# Substitutions in a minibinder against an anti-sigma factor antagonist

The starting design was a 63-residue minibinder that sat against an anti-sigma factor antagonist from an Actinomycetota bacterium, mainly through one strand and one helix. The target sequence may represent a single domain of that protein.

Target: MPWADDIAIFCQGRAMELDVSSRVGGSGARVNILRCSGNLDLETVDIFTGAALPLLETDGKPLIVDLSGVSFIDSMGLSGLIAALSHAREVELGLDLVVNTERVSRLLSLTGVDVLMPIHESLQGALASN

Starting design: MSKELIEKIRIYLLEDGSVVMVIKDENGKETTYTFKTVEEFNAFFAENAEEFFDALEEFEEEQ

Computed backbone of the complex, before any changes:
């Protein structure tokens, strides 16, 4: 049974997984979704920003960053989120977060990120607001 | 030839520092790209971003 390619991805382990998709928001306009799974830290922040920035700069659509799959964020990961927000503001686009775990929600509240950008408990809520 | 629509783009950062990108089209066909480093992936993704995002936008209108 030839499973080599799929098994190699499973067996090597993953520092982060990103899913990029597009949906129609509640306003009728298209919104990009960047769903993140894993940890957001020094090892992973560069691939996160490498995906998020082109979505904002090149495509020019609002971005929903779905952190529901993220189990840990450190100060480097937080800096990456803030950099994405700063860039969204520079190009006059919205950036919303989806957070459904208490650990991440508490971190974002303690650091004040919840004042800087909208935080939703579900992707459906984020889509409805866009 | 018609332009193929993209349903989603998945990006895996592996523990060894390599990157695998999988593009799933409207017919469920998956195309896999591999990169030795995040820097190689980021350059490739940024260079081809407009083409990928144009195809991604059109997919949702046909589904």
């Amino acid at each position: 049974m030839p499973w080599a390619d799929d098994i190699a991805i499973f067996c090597q382990g993953r520092a982060m997984e990103l899913d990029v998709s597009s949906r129609v928001g509640g306003s009728g306009a298209r919104v990009n979704i960047l769903r993140c799974s894993g940890n957001l830290d020094l090892e992973t922040v560069d691939i996160f920003t490498g995906a998020a920035l082109p979505l904002l700069e090149t495509d020019g659509k609002p971005l929903i960053v779905d952190l529901s799959g993220v189990s840990f964020i450190d100060s480097m990961g937080l800096s990456g989120l803030i950099a994405a927000l700063s860039h969204a503001r520079e190009v006059e686009l919205g950036l919303d977060l989806v957070v459904n775990t208490e650990r991440v929600s508490r971190l974002l509240s303690l650091t004040g990120v919840d004042v800087l950008m909208p935080i939703h408990e579900s992707l459906q809520g984020a889509l409805a607001s866009n | 030839m018609s332009k193929e629509l993209i349903e989603k783009i998945r990006i895996y950062l592996l523990e060894d520092g390599s990157v695998v990108m999988v593009i799933k089209d409207e017919n469920g066909k998956e195309t896999t790209y591999t990169f030795k480093t995040v820097e190689e992936f980021n350059a490739f993704f940024a260079e081809n971003a407009e083409e990928f995002f144009d195809a991604l936008e059109e997919f949702e209108e046909e589904q």

All structures and effects on binding were computed, so they are presumably plausible estimates, but none was measured.

The binder's first strand paired with a target strand, with backbone hydrogen bonds from binder I9, I11 and L13 to target V20, L18, M16 and A15. Binder I11, L13, V19, V38 and F41 surrounded target I47. Further along the binder helix, F45 and F53 lay against the target helix bearing A51, P54 and L55, and the acidic tail approached target R30.

Each design was made from, and compared with, the best design so far, called the incumbent.

## V38L and E60M

In the binder helix, V38 rested on target D46 and I47, while E60 had no steady partner. The design carrying V38L and E60M was a poorer predicted binder and was discarded. L38 kept the same neighbors, and M60 spread over target S22, R23, V24 and R30, but binder N42 lost its hydrogen bond to the D46 backbone. That loss, or the removal of an acid near two arginines, may have outweighed the added packing.

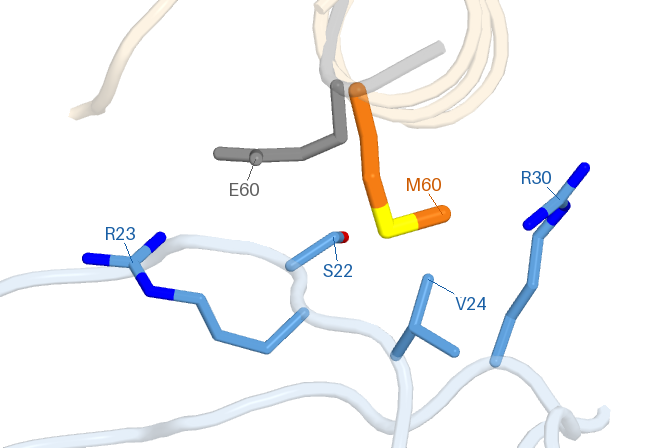
E60M beside target S22, R23, V24 and R30, with the old side chain in gray, the new one in orange and target residues in blue. These views use one predicted model apiece and draw its polar contacts as dashes; the text goes by what most predictions agree on, which may be fewer bonds.

## R10M and F53M

Methionine replaced both binder R10, which lay against target D19, and F53, which touched target P54, L55, T58 and D59. This design was predicted to bind more tightly and became the incumbent. M10 only grazed target L18 and D19, whereas M53 reached V20, N32 and L55, and binder F45 also gained contact with L55. A flexible chain at position 53 may fit between the target's strand and helix better than a rigid ring, although neither substitution was tested alone.

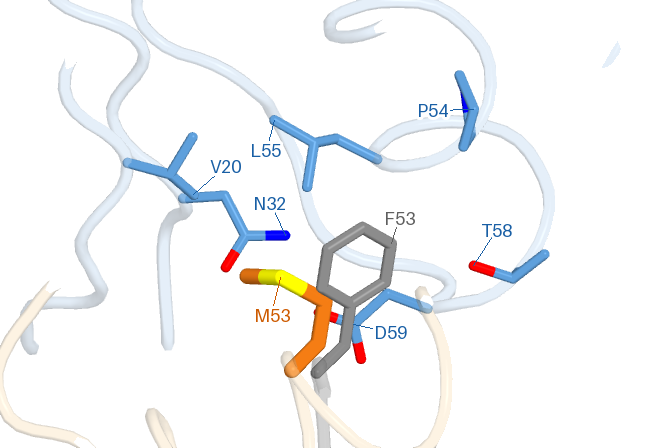
F53M with target V20, N32, P54, L55, T58 and D59.

## M53K

Binder M53, in contact with target V20, N32 and L55, was changed to lysine. Predicted binding was essentially unchanged, and methionine stayed. Of those three partners, K53 retained only L55, while binder E57 gained a backbone hydrogen bond to target R30. Lysine's long aliphatic stem probably stood in for part of the methionine.

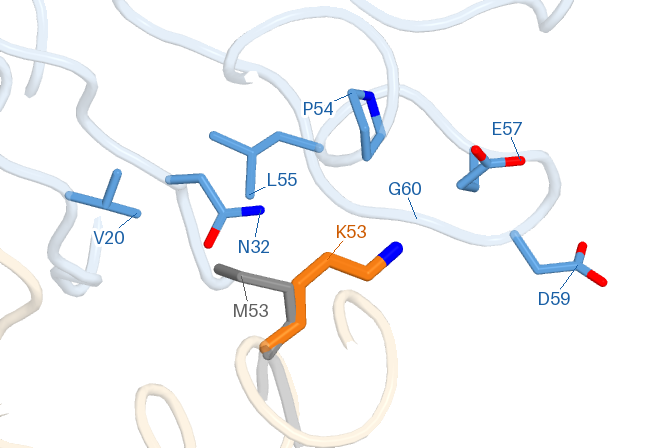
M53K with target residues including V20, N32, L55 and D59.

## M21L

M21, on the binder's second strand, made no steady contact with the target and was replaced by leucine. The result was superior by the score, so M21L was carried forward. L21 likewise had no steady target partner, but binder I9 now packed against target V20. The contacts at position 21 did not explain the gain; better packing within the binder was one possibility.

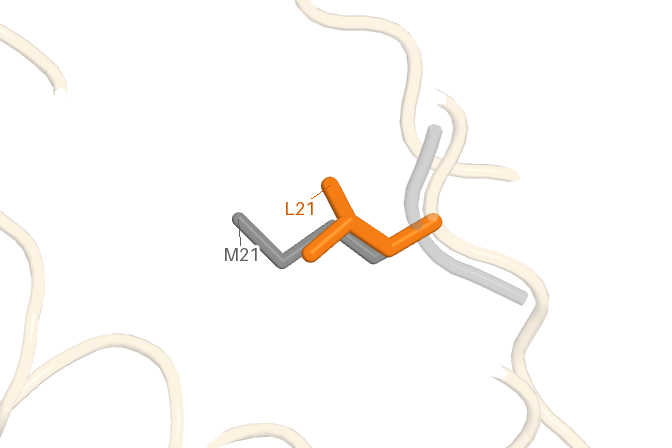
M21L, with no target residue near enough to be drawn.

## F45W and E60D

F45W enlarged a binder ring that lay on target A51, P54 and L55, and E60D shortened an acid that by now touched target R23 and formed a salt bridge with R30. Together they were expected to enhance affinity, and both entered the incumbent. W45 contacted target V20, A51 and P54 and hydrogen-bonded to the A51 backbone, which an indole NH can do and a phenyl ring cannot. D60 formed salt bridges with both R23 and R30. Either change, or both, could have produced the gain.

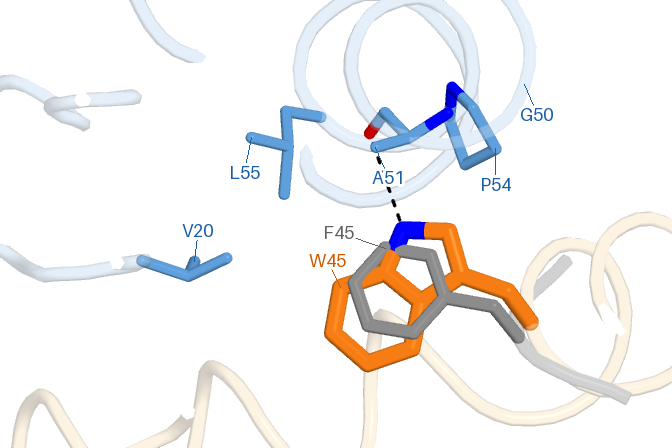
F45W with target V20, G50, A51, P54 and L55.

## E50P and E57R

Binder E50, which skimmed target T58 and D59, became proline, and E57, salt-bridged to target R30 and K61, became arginine. The design was about level with the incumbent and was not adopted. P50 rested on T58, while R57 stayed against R30, made a backbone hydrogen bond to it and paired with D59. The new salt bridge may have compensated for those given up.

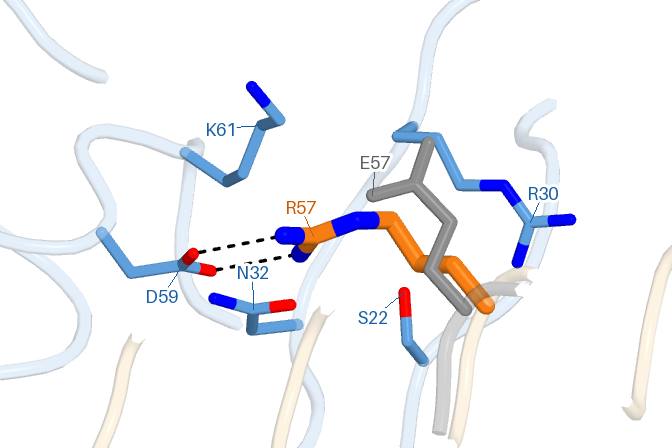
E57R with target S22, R30, N32, D59 and K61.

## I9Y and E57H

I9Y altered a binder strand residue that touched target V20 and hydrogen-bonded to its backbone, while E57H removed the acid paired with target R30 and K61. Binding was predicted to be weaker, and the incumbent stood. Y9 preserved both interactions with V20, but H57 made only marginal contact with target S22 and R30, and binder D60 lost its bridge to R23. Diminished charge pairing was a likely cause, though a cost from tyrosine could not be excluded.

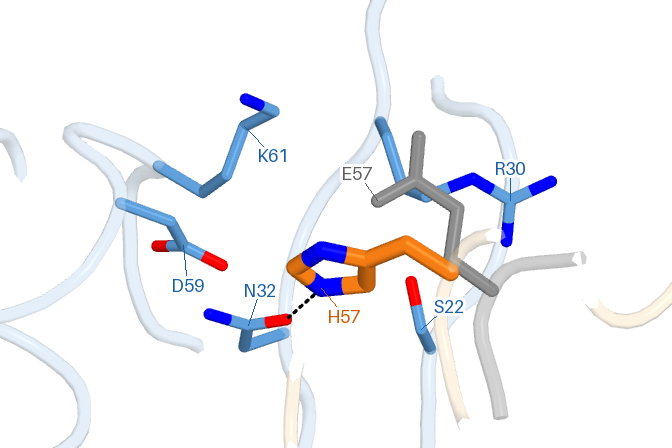
E57H with target S22, R30, N32, D59 and K61.

## M10R and E57L

Binder M10, lying on target L18 and D19, reverted to arginine, and leucine replaced E57, the partner of target R30 and K61. This combination was inferior by the score and was set aside. R10 formed salt bridges with target E17 and D19, but L57 merely brushed S22, and binder D60 lost its bridge to R23 and its packing against R30. The new ion pairs on the strand apparently did not make up for the losses along the helix.

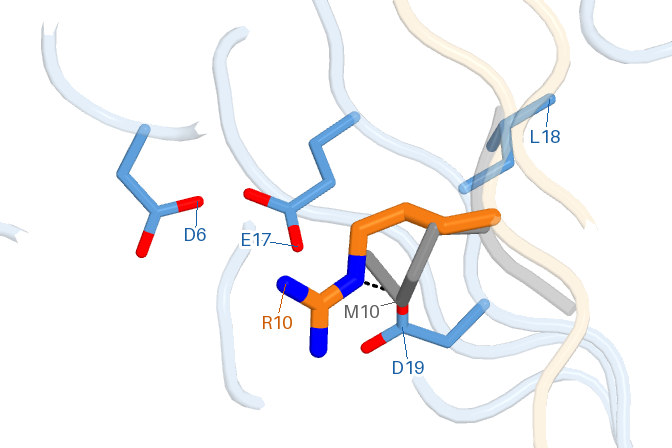
M10R with target D6, E17, L18 and D19.

## E57K and D60E

Binder E57 and D60, which between them paired with target R23, R30 and K61, became lysine and glutamate, respectively. The pair was expected to reduce affinity and was not kept. K57 touched R30 without a salt bridge, E60 contacted S22 and bridged only to R23, and binder E61 also lost its bridge to R30. Depriving R30 of its acidic partners probably accounted for the decline.

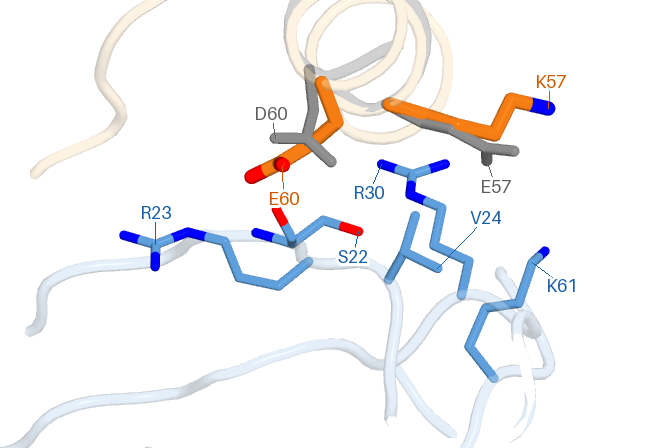
D60E and E57K with target S22, R23, V24, R30 and K61.

## L14A

Binder L14, in only glancing contact with target Q12 through A15, was trimmed to alanine. The prediction hardly moved, and leucine was retained. A14 still lightly touched target G13, R14 and A15, suggesting that the larger side chain had contributed little at this edge of the interface.

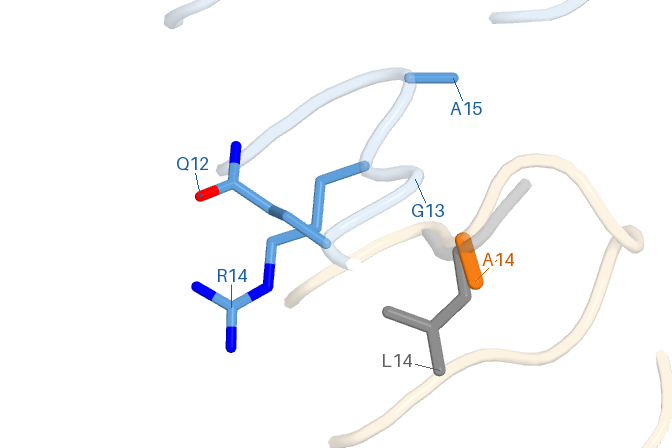
L14A with target Q12, G13, R14 and A15.

## L13M and F41A

L13M and F41A changed two binder residues that contacted target I47; L13 also lay against A15 and T44. The design was a comparable predicted binder and did not displace the incumbent. M13 kept the backbone hydrogen bonds and touched target E43, T44 and I47, whereas A41 scarcely reached I47. Either the ring at position 41 was dispensable, or methionine offset its loss.

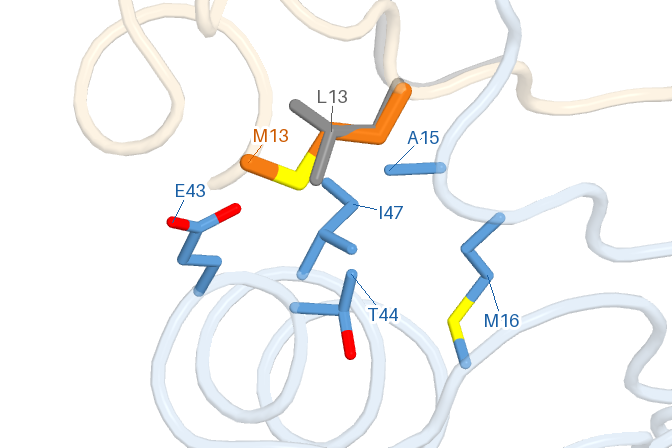
L13M with target A15, M16, E43, T44 and I47.

## I11W and A49G

Tryptophan replaced binder I11, which hydrogen-bonded to the backbone of target L18 and nestled against L18 and I47. Glycine replaced A49, which grazed target P54 and T58. The design was far inferior by the score and was rejected. The binder could not be placed reliably, so no new contacts could be assigned. Tryptophan may have been too bulky beside the paired strands, and glycine may have destabilized the helix.

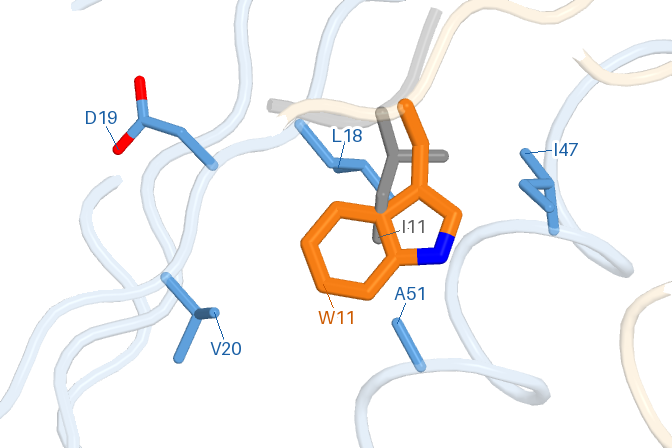
I11W with target L18, D19, V20, I47 and A51.

## E57K

E57K alone reversed the charge of the binder residue paired with target R30 and K61. The design was predicted to bind more weakly, so glutamate remained. K57 had no steady target contact, and binder M53 and L56 lost touch with target N32 and V20, respectively. Lysine was plausibly repelled by the basic patch and, unlike the earlier arginine, found no compensating bridge to target D59.

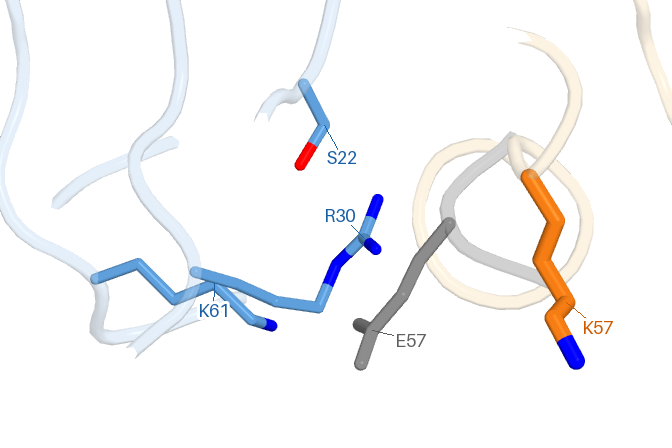
E57K with target S22, R30 and K61.

## M53I and D60E

Binder M53, touching target V20, N32, L55 and D59, became isoleucine, while D60, bridged to target R23 and R30, became glutamate. A poorer predicted binder resulted, and neither substitution was kept. I53 reached only L55, E60 paired only with R23, and binder E57 lost its bridge to R30. Because lysine at position 53 had shed similar packing without penalty, the lost R30 bridges or isoleucine's β-branching within a helix seemed likelier causes than reduced packing.

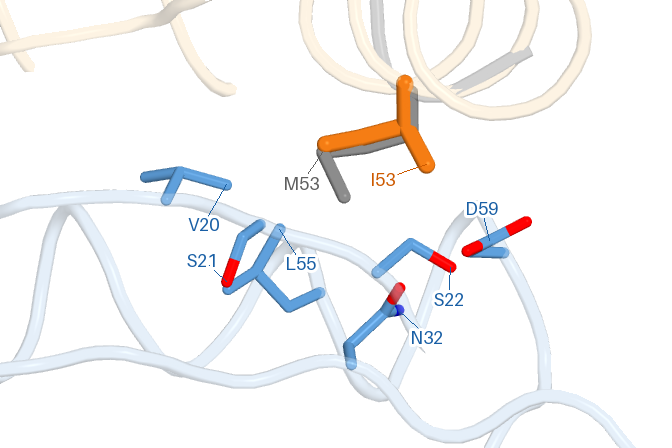
M53I with target V20, S21, S22, N32, L55 and D59.

## V38L and L56Y

V38L, at the binder position facing target D46 and I47, was combined with L56Y, where leucine had touched target V20 and S21. No clear change in affinity was predicted, and the incumbent was retained. L38 kept its neighbors, and Y56 lay on S21 and S22 and hydrogen-bonded to target R23. As in the earlier V38L design, binder N42 lost its hydrogen bond to D46, so gains and losses may have canceled.

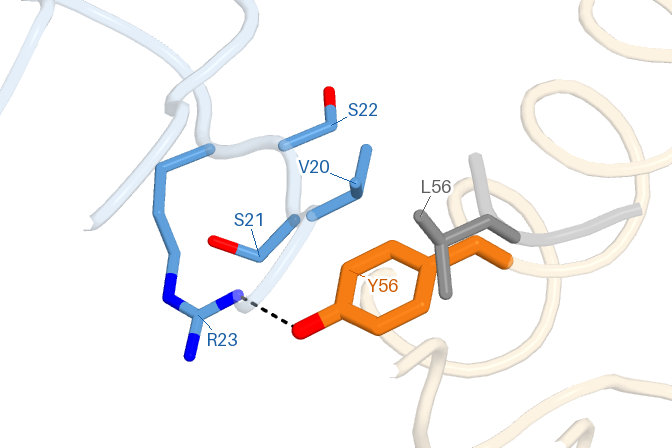
L56Y with target V20, S21, S22 and R23.

## F41L and E61Y

Leucine replaced binder F41, which rested on target I47, and tyrosine replaced E61, which formed a salt bridge with target R30. These substitutions were expected to reduce affinity and were dropped. L41 still contacted I47, but Y61 only brushed R30. Since alanine at position 41 had been tolerated alongside L13M, the lost salt bridge was the more probable explanation.

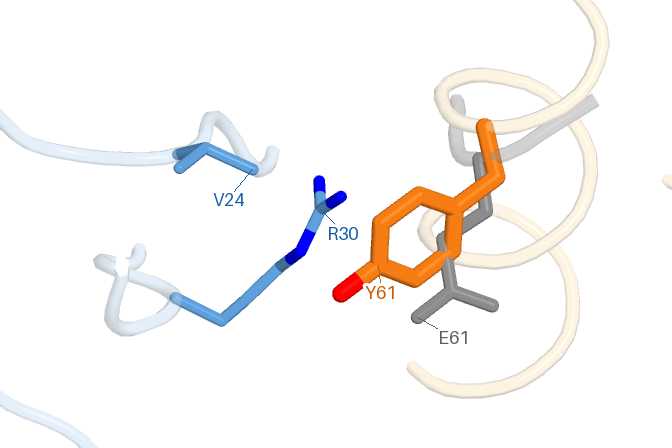
E61Y with target V24 and R30.

## L56M

Binder L56, against target V20 and S21, was exchanged for methionine. The two designs were about equal by the score, and leucine stayed. M56 held the same partners, as might be expected of a similarly sized nonpolar chain. Binder M53 lost contact with target N32 and D60 lost its bridge to R23, suggesting that neither interaction was essential.

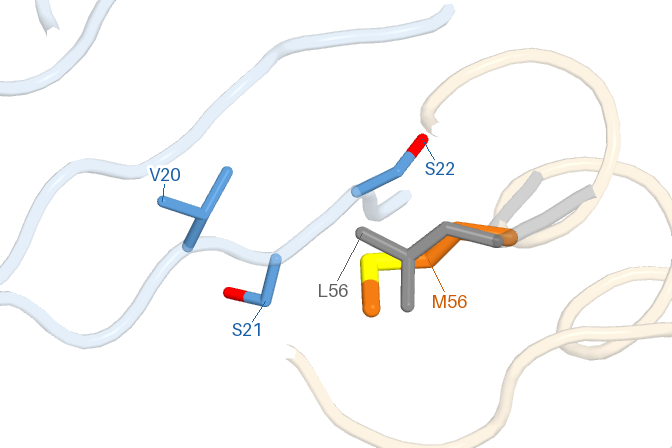
L56M with target V20, S21 and S22.

## L13F and E57L

L13F enlarged the binder residue seated on target A15, T44 and I47, and E57L removed the acid facing target R30 and K61. The design was a much poorer predicted binder and was discarded. F13 kept its backbone hydrogen bonds and added packing against target M16 and E43. L57 hardly reached target S22, and binder L56 and D60 lost the same interactions as in the previous E57L design. The steeper decline might have reflected crowding by phenylalanine or the absence of the R10 salt bridges, but the contacts did not settle this.

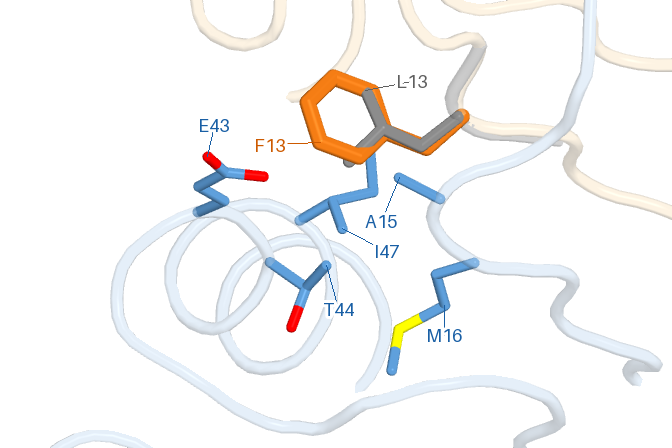
L13F with target A15, M16, E43, T44 and I47.

## The design with R10M, M21L, F45W, F53M and E60D

The last incumbent was the best design overall. It was far superior to the starting design by the score, and its interface was predicted with confidence.

Final design: MSKELIEKIMIYLLEDGSVVLVIKDENGKETTYTFKTVEEFNAFWAENAEEFMDALEEFDEEQ

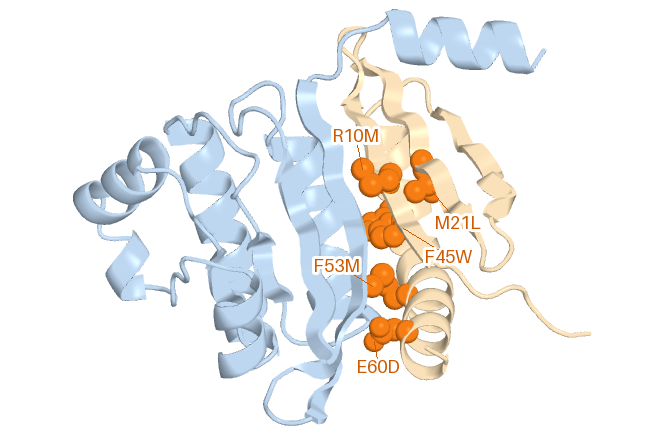
The final complex, with the target in pale blue, the binder in pale orange and side chains that differ from the start as orange spheres.

The predictions favored a binder strand whose positions 9, 11 and 13 paired with the target backbone, together with a nonpolar cluster around target I47. Medium-sized aliphatic side chains suited this strand: isoleucine at 9 and 11, and leucine or methionine at 13. Every design with an aromatic residue at one of these positions fared worse, although each carried a second substitution. Away from the interface, leucine was preferred to methionine at binder position 21.

Along the binder helix, the favored design placed tryptophan at 45, offering both packing and a hydrogen bond to target A51, and a long, flexible side chain at 53, against target L55. Both arrived with other substitutions, as did M10, so their individual contributions remained uncertain. Binder positions 14 and 56, and possibly 41, were more permissive.

Near target R23, R30 and K61, the predictions favored an acidic cluster of binder E57, D60 and E61. Designs that neutralized or reversed one of these charges were predicted to bind more weakly, except when arginine at 57 found target D59, and both designs that lengthened D60 to glutamate also fell behind. The changes to avoid, by these predictions, were bulky rings at the strand-pairing positions and the uncompensated loss of salt bridges to target R30.